Researcher: The target is a zinc finger CHC2-type domain-containing protein from Bacteroidales.

Target sequence: MNIEQAKRIKLEKFLNKLGMEPVEANGNCLWYYSPFRKEEVPSFIVDVNNNVWFDQGTDKGGNIIELAKQLYQTDIMPFLLDKIDEIAPAVPPTKFDILSLTGLEETVKFVTIEELKSIKDIAYFTSRNIDIAIADKYCKQISFRFNDRDCQAVAFPNIHGGYELRSNIYSGHMLPLAISIVRMNPNVITSSCCIFTDFIDFLSYKTLLAHGETEILVEKFADTYILNSPSLISKALPNLNAYSHIYCYLNNDKTGRAITETIQGAFADRHVVDASERYADFQNVSTYLQKKSWRKK

Starting minibinder: GNRELSNLLDHPISDEDADEIEDAVPERIQALIDSSGQPEAQPRIFFIPGGGLRVYWALDGVDEDLADEIDAAVERILARY

Co-folded model of the target and the binder:
Amino acid sequence: MNIEQAKRIKLEKFLNKLGMEPVEANGNCLWYYSPFRKEEVPSFIVDVNNNVWFDQGTDKGGNIIELAKQLYQTDIMPFLLDKIDEIAPAVPPTKFDILSLTGLEETVKFVTIEELKSIKDIAYFTSRNIDIAIADKYCKQISFRFNDRDCQAVAFPNIHGGYELRSNIYSGHMLPLAISIVRMNPNVITSSCCIFTDFIDFLSYKTLLAHGETEILVEKFADTYILNSPSLISKALPNLNAYSHIYCYLNNDKTGRAITETIQGAFADRHVVDASERYADFQNVSTYLQKKSWRKK
Amino acid sequence: GNRELSNLLDHPISDEDADEIEDAVPERIQALIDSSGQPEAQPRIFFIPGGGLRVYWALDGVDEDLADEIDAAVERILARY
Repeated sequence: MNIEQAKRIKLEKFLNKLGMEPVEANGNCLWYYSPFRKEEVPSFIVDVNNNVWFDQGTDKGGNIIELAKQLYQTDIMPFLLDKIDEIAPAVPPTKFDILSLTGLEETVKFVTIEELKSIKDIAYFTSRNIDIAIADKYCKQISFRFNDRDCQAVAFPNIHGGYELRSNIYSGHMLPLAISIVRMNPNVITSSCCIFTDFIDFLSYKTLLAHGETEILVEKFADTYILNSPSLISKALPNLNAYSHIYCYLNNDKTGRAITETIQGAFADRHVVDASERYADFQNVSTYLQKKSWRKK
Repeated sequence: GNRELSNLLDHPISDEDADEIEDAVPERIQALIDSSGQPEAQPRIFFIPGGGLRVYWALDGVDEDLADEIDAAVERILARY
């Protein structure tokens, strides 16, 4: 069990597993006798909408993690998470066969996210001439089971906890779907941004810059926006309002041109550059980088 | 516990049409999840080209009504091509 799983457990359910029932209900609040002491009047309140508690006797409150800290008188997170899992398991313990108890398929985790380590992930980037050190800085490896097969992909995070997924066989998403943002430096005021279709174009651009490419060069002090889907332009536009210079590194196709035109129209009073002209003979930055590699000695 | 489905478009399509499907499917699935009783669900979606397009998706901790709704929505998208 992790912290996010624990926080999703309803406090009423958790208290019920401890053998506690509310004494009184009033609106969205459930009143209990305190789990911390013996008392004749209920003084422990659960707000079911916000999934938080408050104890009038101690003036303490919080989520399920704070409740566990008070119950067990410790701040040791692995211990607290084990106790929460023992009381209110994230996976129901009521149906296992013998093979399930020894297997890792349905009761452990379906998805594992970790640092890039696989030869397949390295080969994915090297076949595209993407610098491995750059890829390692921004990407993770995702492992999961699908259709009774072990699957692996490169993963790039978005702003809402989803991922863009790529392998040599598959392309895809782990939802939720959202834009990705890479800030230049939180301590540097940036007036410029670059916009990419996907993270492969972003990594290709970073590889070109790291290797001294000047033909598609943009200002070094730029924030990065990655659309991940054409439909997310409406989510990106409010963010772009913060910049005086906007560089569009989008596809040389109907969709990419339409997005660039949308940005140009929305920010007609700004410096908006259609950078796709710099790789006009190629669909995108990544295909430009791939062709550049065959000319490299 | 998980639900895994495959939807197939079994005739050749242009790269532009494949791109349109690959953009429309995740958006439609996200919209269904956002309007469901499981807004925190994180399905995985994969596209395999060749002889058409295969759409694989998987949802952990299956809500079968939601999974059926997603499957129908993906089939409706593919039916346009």

Modeller: Every structure and effect described here comes from a computed prediction of the complex, not from measurement.

Researcher: What do the binder edits Glu27→Val in helix 1 and Arg44→Leu in strand 2 do?

Modeller: They give a large predicted gain, and this variant becomes the reference. The pose shifts, and Leu44 keeps the arginine's contacts with target Phe144 and Met174 while losing Val111. Position 27 only grazes the target either way. Leucine probably suits this hydrophobic patch better than a charge, though the two edits' effects cannot be separated.

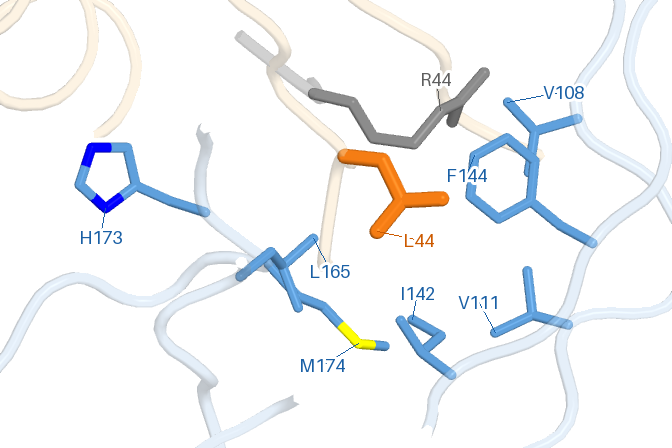
Arg44→Leu near target Val111, Phe144 and Met174, with the old side chain gray, the new one orange and target residues blue. In every panel, a dashed line is a polar contact in that particular model; some don't hold up in repeat predictions, and the text doesn't count them.

Researcher: And Pro49→Arg, in strand 2?

Modeller: The modelled interaction is about the same, so the reference stays. Proline brushes target Ile169, while arginine finds no steady partner. New contacts from binder strand 1 to target Glu106 and Thr107 bring no evident benefit.

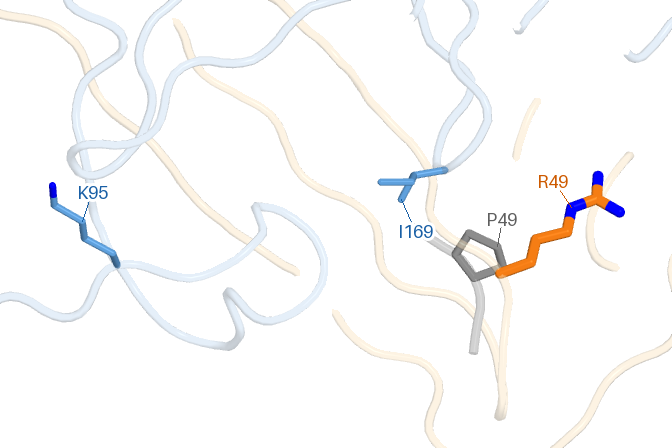
Pro49→Arg with target Lys95 and Ile169.

Researcher: What about Phe47→Ala, on the same strand?

Modeller: It is predicted to destabilize the complex greatly. Both residues make a backbone hydrogen bond to target Ser171, so the contacts don't explain the loss. Perhaps a bulky side chain supports the binder's own fold here.

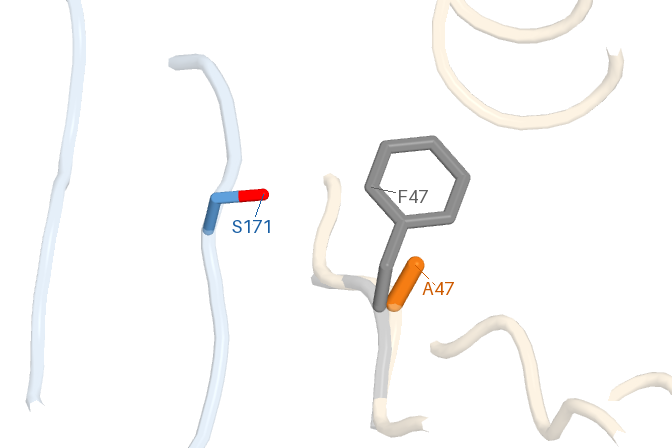
Phe47→Ala near target Ser171, with the old binder overlaid on the new pose.

Researcher: How does Pro26→Lys in helix 1 fare with Leu44→Tyr?

Modeller: That variant is expected to be a much weaker binder. Lys26 keeps proline's contact with target His173 and adds hydrogen bonds to it and to the Asn228 backbone. Tyr44 trades target Phe144 for Val111 and Ile142, and the pose shifts. The larger side chains may force a poorer fit despite the new bonds.

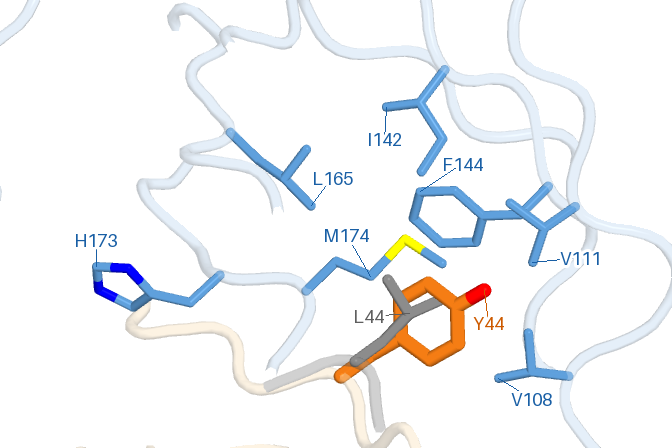
Leu44→Tyr among target Val111, Ile142, Phe144 and Met174.

Researcher: And Gln42→Leu with Ile45→Asn, both in strand 2?

Modeller: A large predicted loss, with no reliable placement of the binder. In the reference, Gln42 hydrogen-bonds to the backbones of target Gly161 and Leu175, while Ile45 pairs with the His173 backbone and rests against Leu175. Polar asparagine may suit that leucine poorly, but either edit could be responsible.

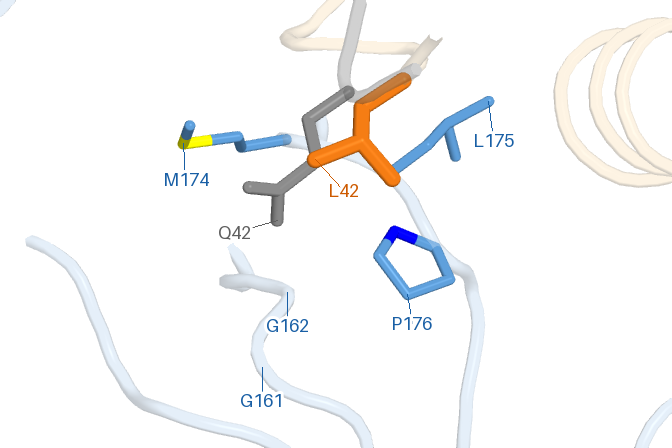
Gln42→Leu, overlaid on the reference pose, near target Gly161, Met174 and Leu175.

Researcher: What happens with Pro43→Ala in strand 2 and Asp60→Ser in strand 3?

Modeller: The modelled interaction gets stronger, and both edits enter the reference. Ala43 keeps proline's backbone hydrogen bond and packing with target Leu175, and position 60 has no stable contact before or after. Binder Gln42 even loses its hydrogen bonds and its contact with target Met174, so the contacts leave the gain unexplained.

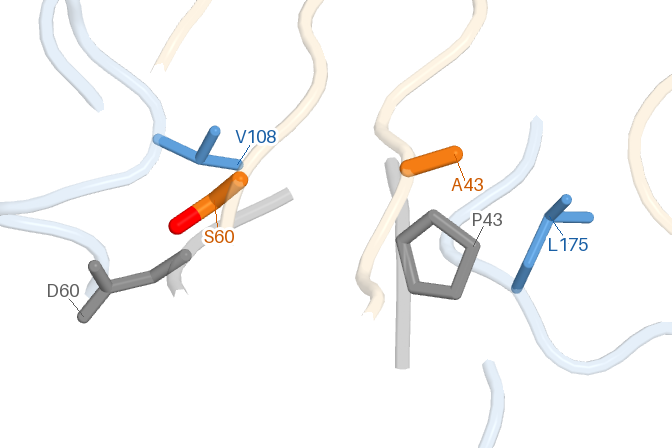
Pro43→Ala and Asp60→Ser with target Val108 and Leu175.

Researcher: What of Tyr56→Arg, in strand 3?

Modeller: Predicted binding hardly changes, and tyrosine stays. The pose shifts, but both residues lie against target Phe146, suggesting that arginine's long side chain can stand in for the ring.

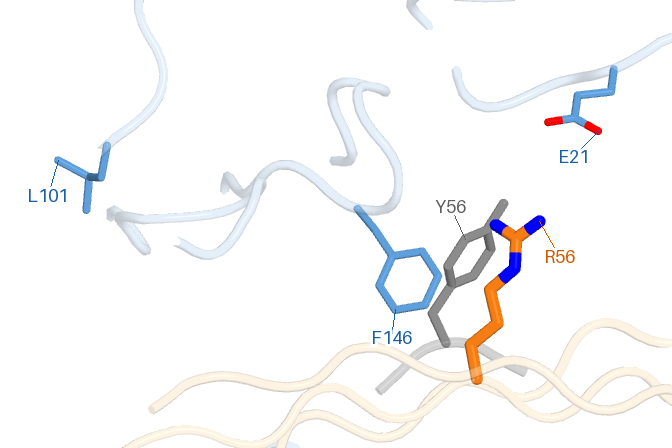
Tyr56→Arg with target Glu21, Leu101 and Phe146.

Researcher: And Ala43→Gln with Phe46→Met, in strand 2?

Modeller: The modelled interaction gets weaker. Gln43 still pairs with target Leu175, and Met46 meets the same Phe144, Phe146 and Tyr170, in a shifted pose. Flexible methionine may fit those aromatic rings less well, though the unchanged partners point to neither edit.

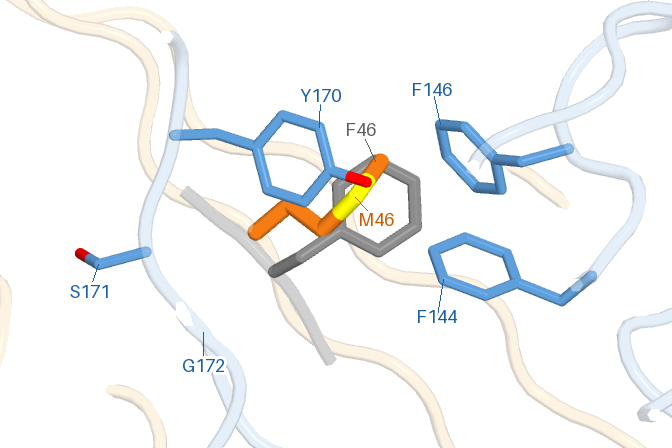
Phe46→Met beside target Phe144, Phe146 and Tyr170.

Researcher: What does Trp57→Thr do in strand 3?

Modeller: It is predicted to stabilize the complex and joins the reference. Tryptophan has no steady target contact, and threonine only skims Phe146. However, binder Leu44 now reaches target Leu165, and binder Ala58 settles against Phe146. The benefit may be indirect, with a smaller, strand-favoring residue letting its neighbors sit better.

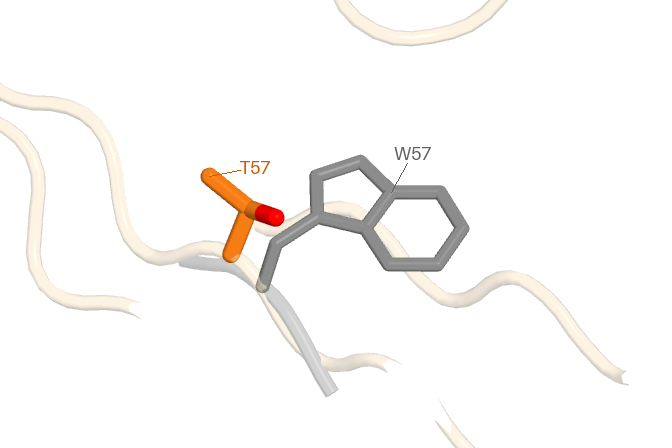
Trp57→Thr, with no target residue near enough to be drawn.

Researcher: How about Pro26→Phe with Phe47→Leu?

Modeller: The predicted loss is large. Phe26 keeps the contact with target His173 and adds Gly172, while Leu47 retains the backbone bond to Ser171. Binder Glu40 also gains a salt bridge to target Lys109. Nothing in these contacts accounts for the drop.

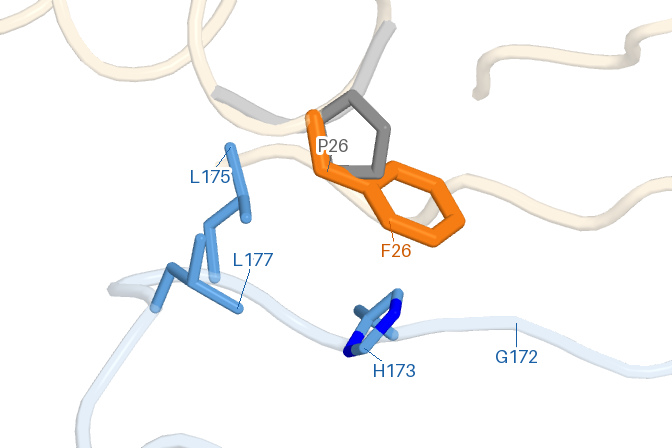
Pro26→Phe near target Gly172 and His173.

Researcher: And Ile29→Lys in helix 1 with Leu44→Val?

Modeller: This is expected to be a far weaker binder, and its pose is uncertain. In the reference, Ile29 covers target Leu175, and Leu44 touches Phe144 and Leu165. A charge at the first site or a shorter reach at the second could spoil that hydrophobic packing.

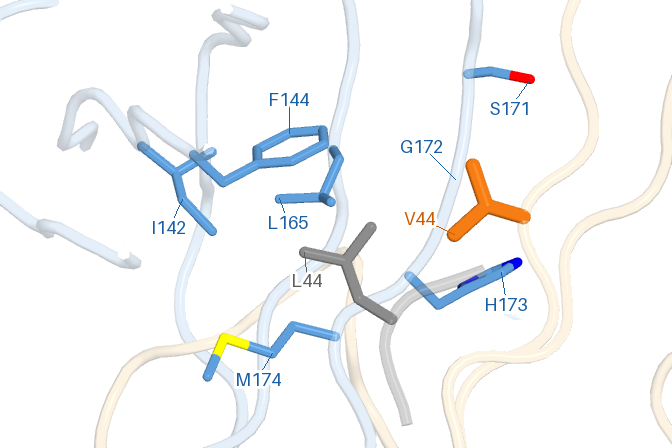
Leu44→Val, overlaid on the reference pose, near target Phe144 and Leu165.

Researcher: What about Gln42→Phe together with Arg54→Ile in strand 3?

Modeller: The modelled interaction gets much weaker, and no dependable arrangement emerges. In the reference, Gln42 only brushes target Leu175 and Arg54 has no consistent partner, so the old contacts offer little explanation.

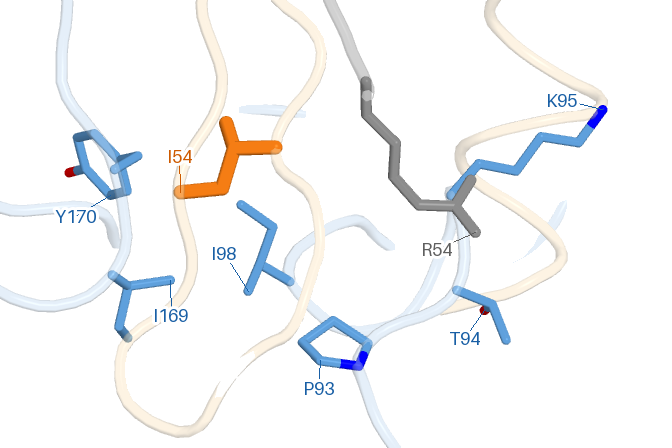
Arg54→Ile, overlaid on the reference pose, near target Lys95, Ile169 and Tyr170.

Researcher: And Leu44→Arg with Ala58→Val in strand 3?

Modeller: Together they are predicted to destabilize the complex severely. The pose shifts, Arg44 leaves target Phe144 and Leu165 for Met174, and binder positions 4, 46 and 58 all lose their packing against target Phe146. This fits a preference for leucine at 44, although Val58 may contribute.

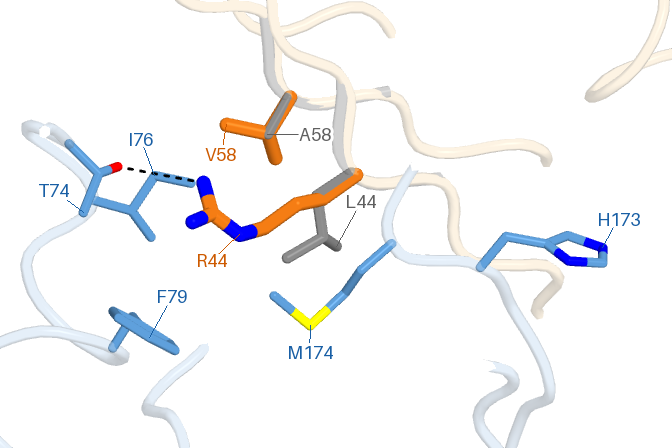
Leu44→Arg and Ala58→Val with target Phe79, His173 and Met174, the old binder overlaid on the new pose.

Researcher: What comes of Phe46→Leu with Phe47→Ile?

Modeller: There is no clear predicted gain or loss, so the reference stands. In a shifted pose, Leu46 keeps target Phe144 and Tyr170 but loses Phe146, and Ile47 preserves the backbone bond to Ser171. Sizeable aliphatic residues can apparently replace both rings, at least in this combination.

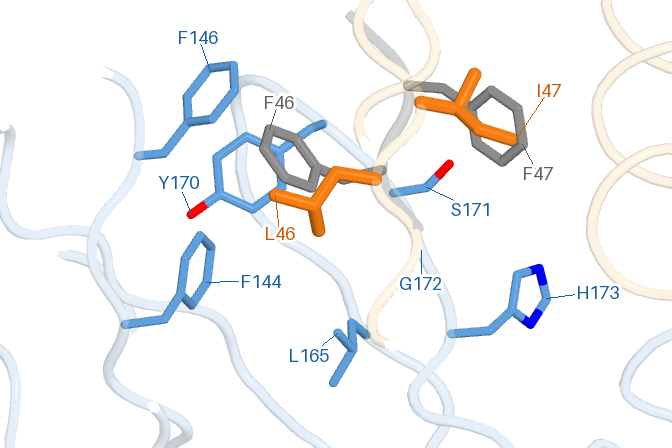
Phe46→Leu and Phe47→Ile near target Phe144, Phe146, Tyr170 and Ser171.

Researcher: And Val27→Asn with Arg54→Tyr?

Modeller: The variant is expected to bind about as well as the reference, and is not kept. Asn27 hydrogen-bonds to target Ser229, which valine only grazes, and binder Asp23 gains a bond to target Ser231. Position 54 still lacks a steady partner. The new bonds may merely replace bonds to water.

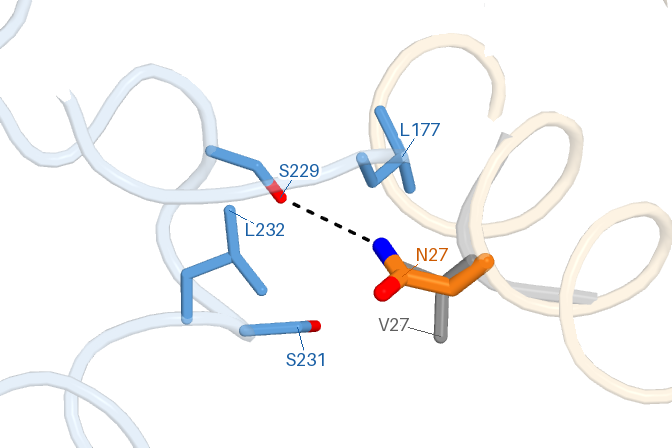
Val27→Asn near target Leu177, Ser229 and Ser231.

Researcher: Which design ranks highest overall?

Modeller: The one carrying Glu27→Val, Pro43→Ala, Arg44→Leu, Trp57→Thr and Asp60→Ser. It has a confidently modelled interface and is expected to be a much stronger binder than the start.

Its sequence: GNRELSNLLDHPISDEDADEIEDAVPVRIQALIDSSGQPEAQALIFFIPGGGLRVYTALSGVDEDLADEIDAAVERILARY

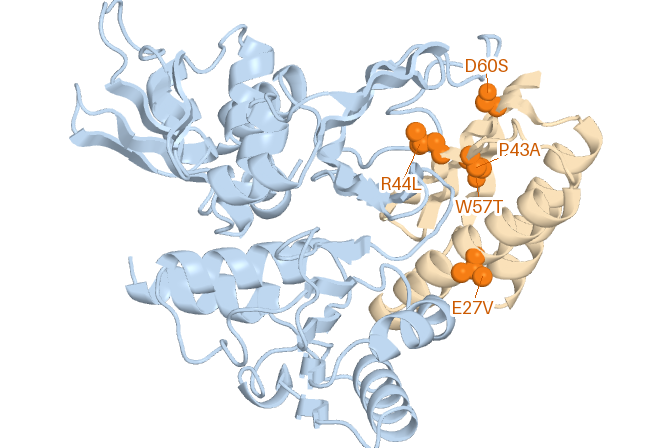
The final complex, with the target pale blue, the binder pale orange and side chains that differ from the start as orange spheres.

Researcher: So what does this target want from a binder?

Modeller: The predictions favor a strand whose backbone pairs, at binder positions 43, 45 and 47, with target Leu175, His173 and Ser171. Hydrophobic side chains surround that pairing. Binder Leu44 meets target Phe144 and Leu165, binder Phe46 meets Phe144, Phe146 and Tyr170, and binder Ile29 and Ile45 cover Leu175. Binder Glu4, Tyr56 and Ala58 gather around target Phe146, while binder Pro26 lies against target His173.

Single edits favor threonine over tryptophan at binder position 57 and argue against shrinking 47 to alanine. Paired edits suggest, less certainly, avoiding charged or polar residues at 29 and 45, bulky ones at 26, hydrophobic replacements for Gln42, and arginine, tyrosine or valine at 44. Extra polar contacts around the edge bring no predicted gain in these variants.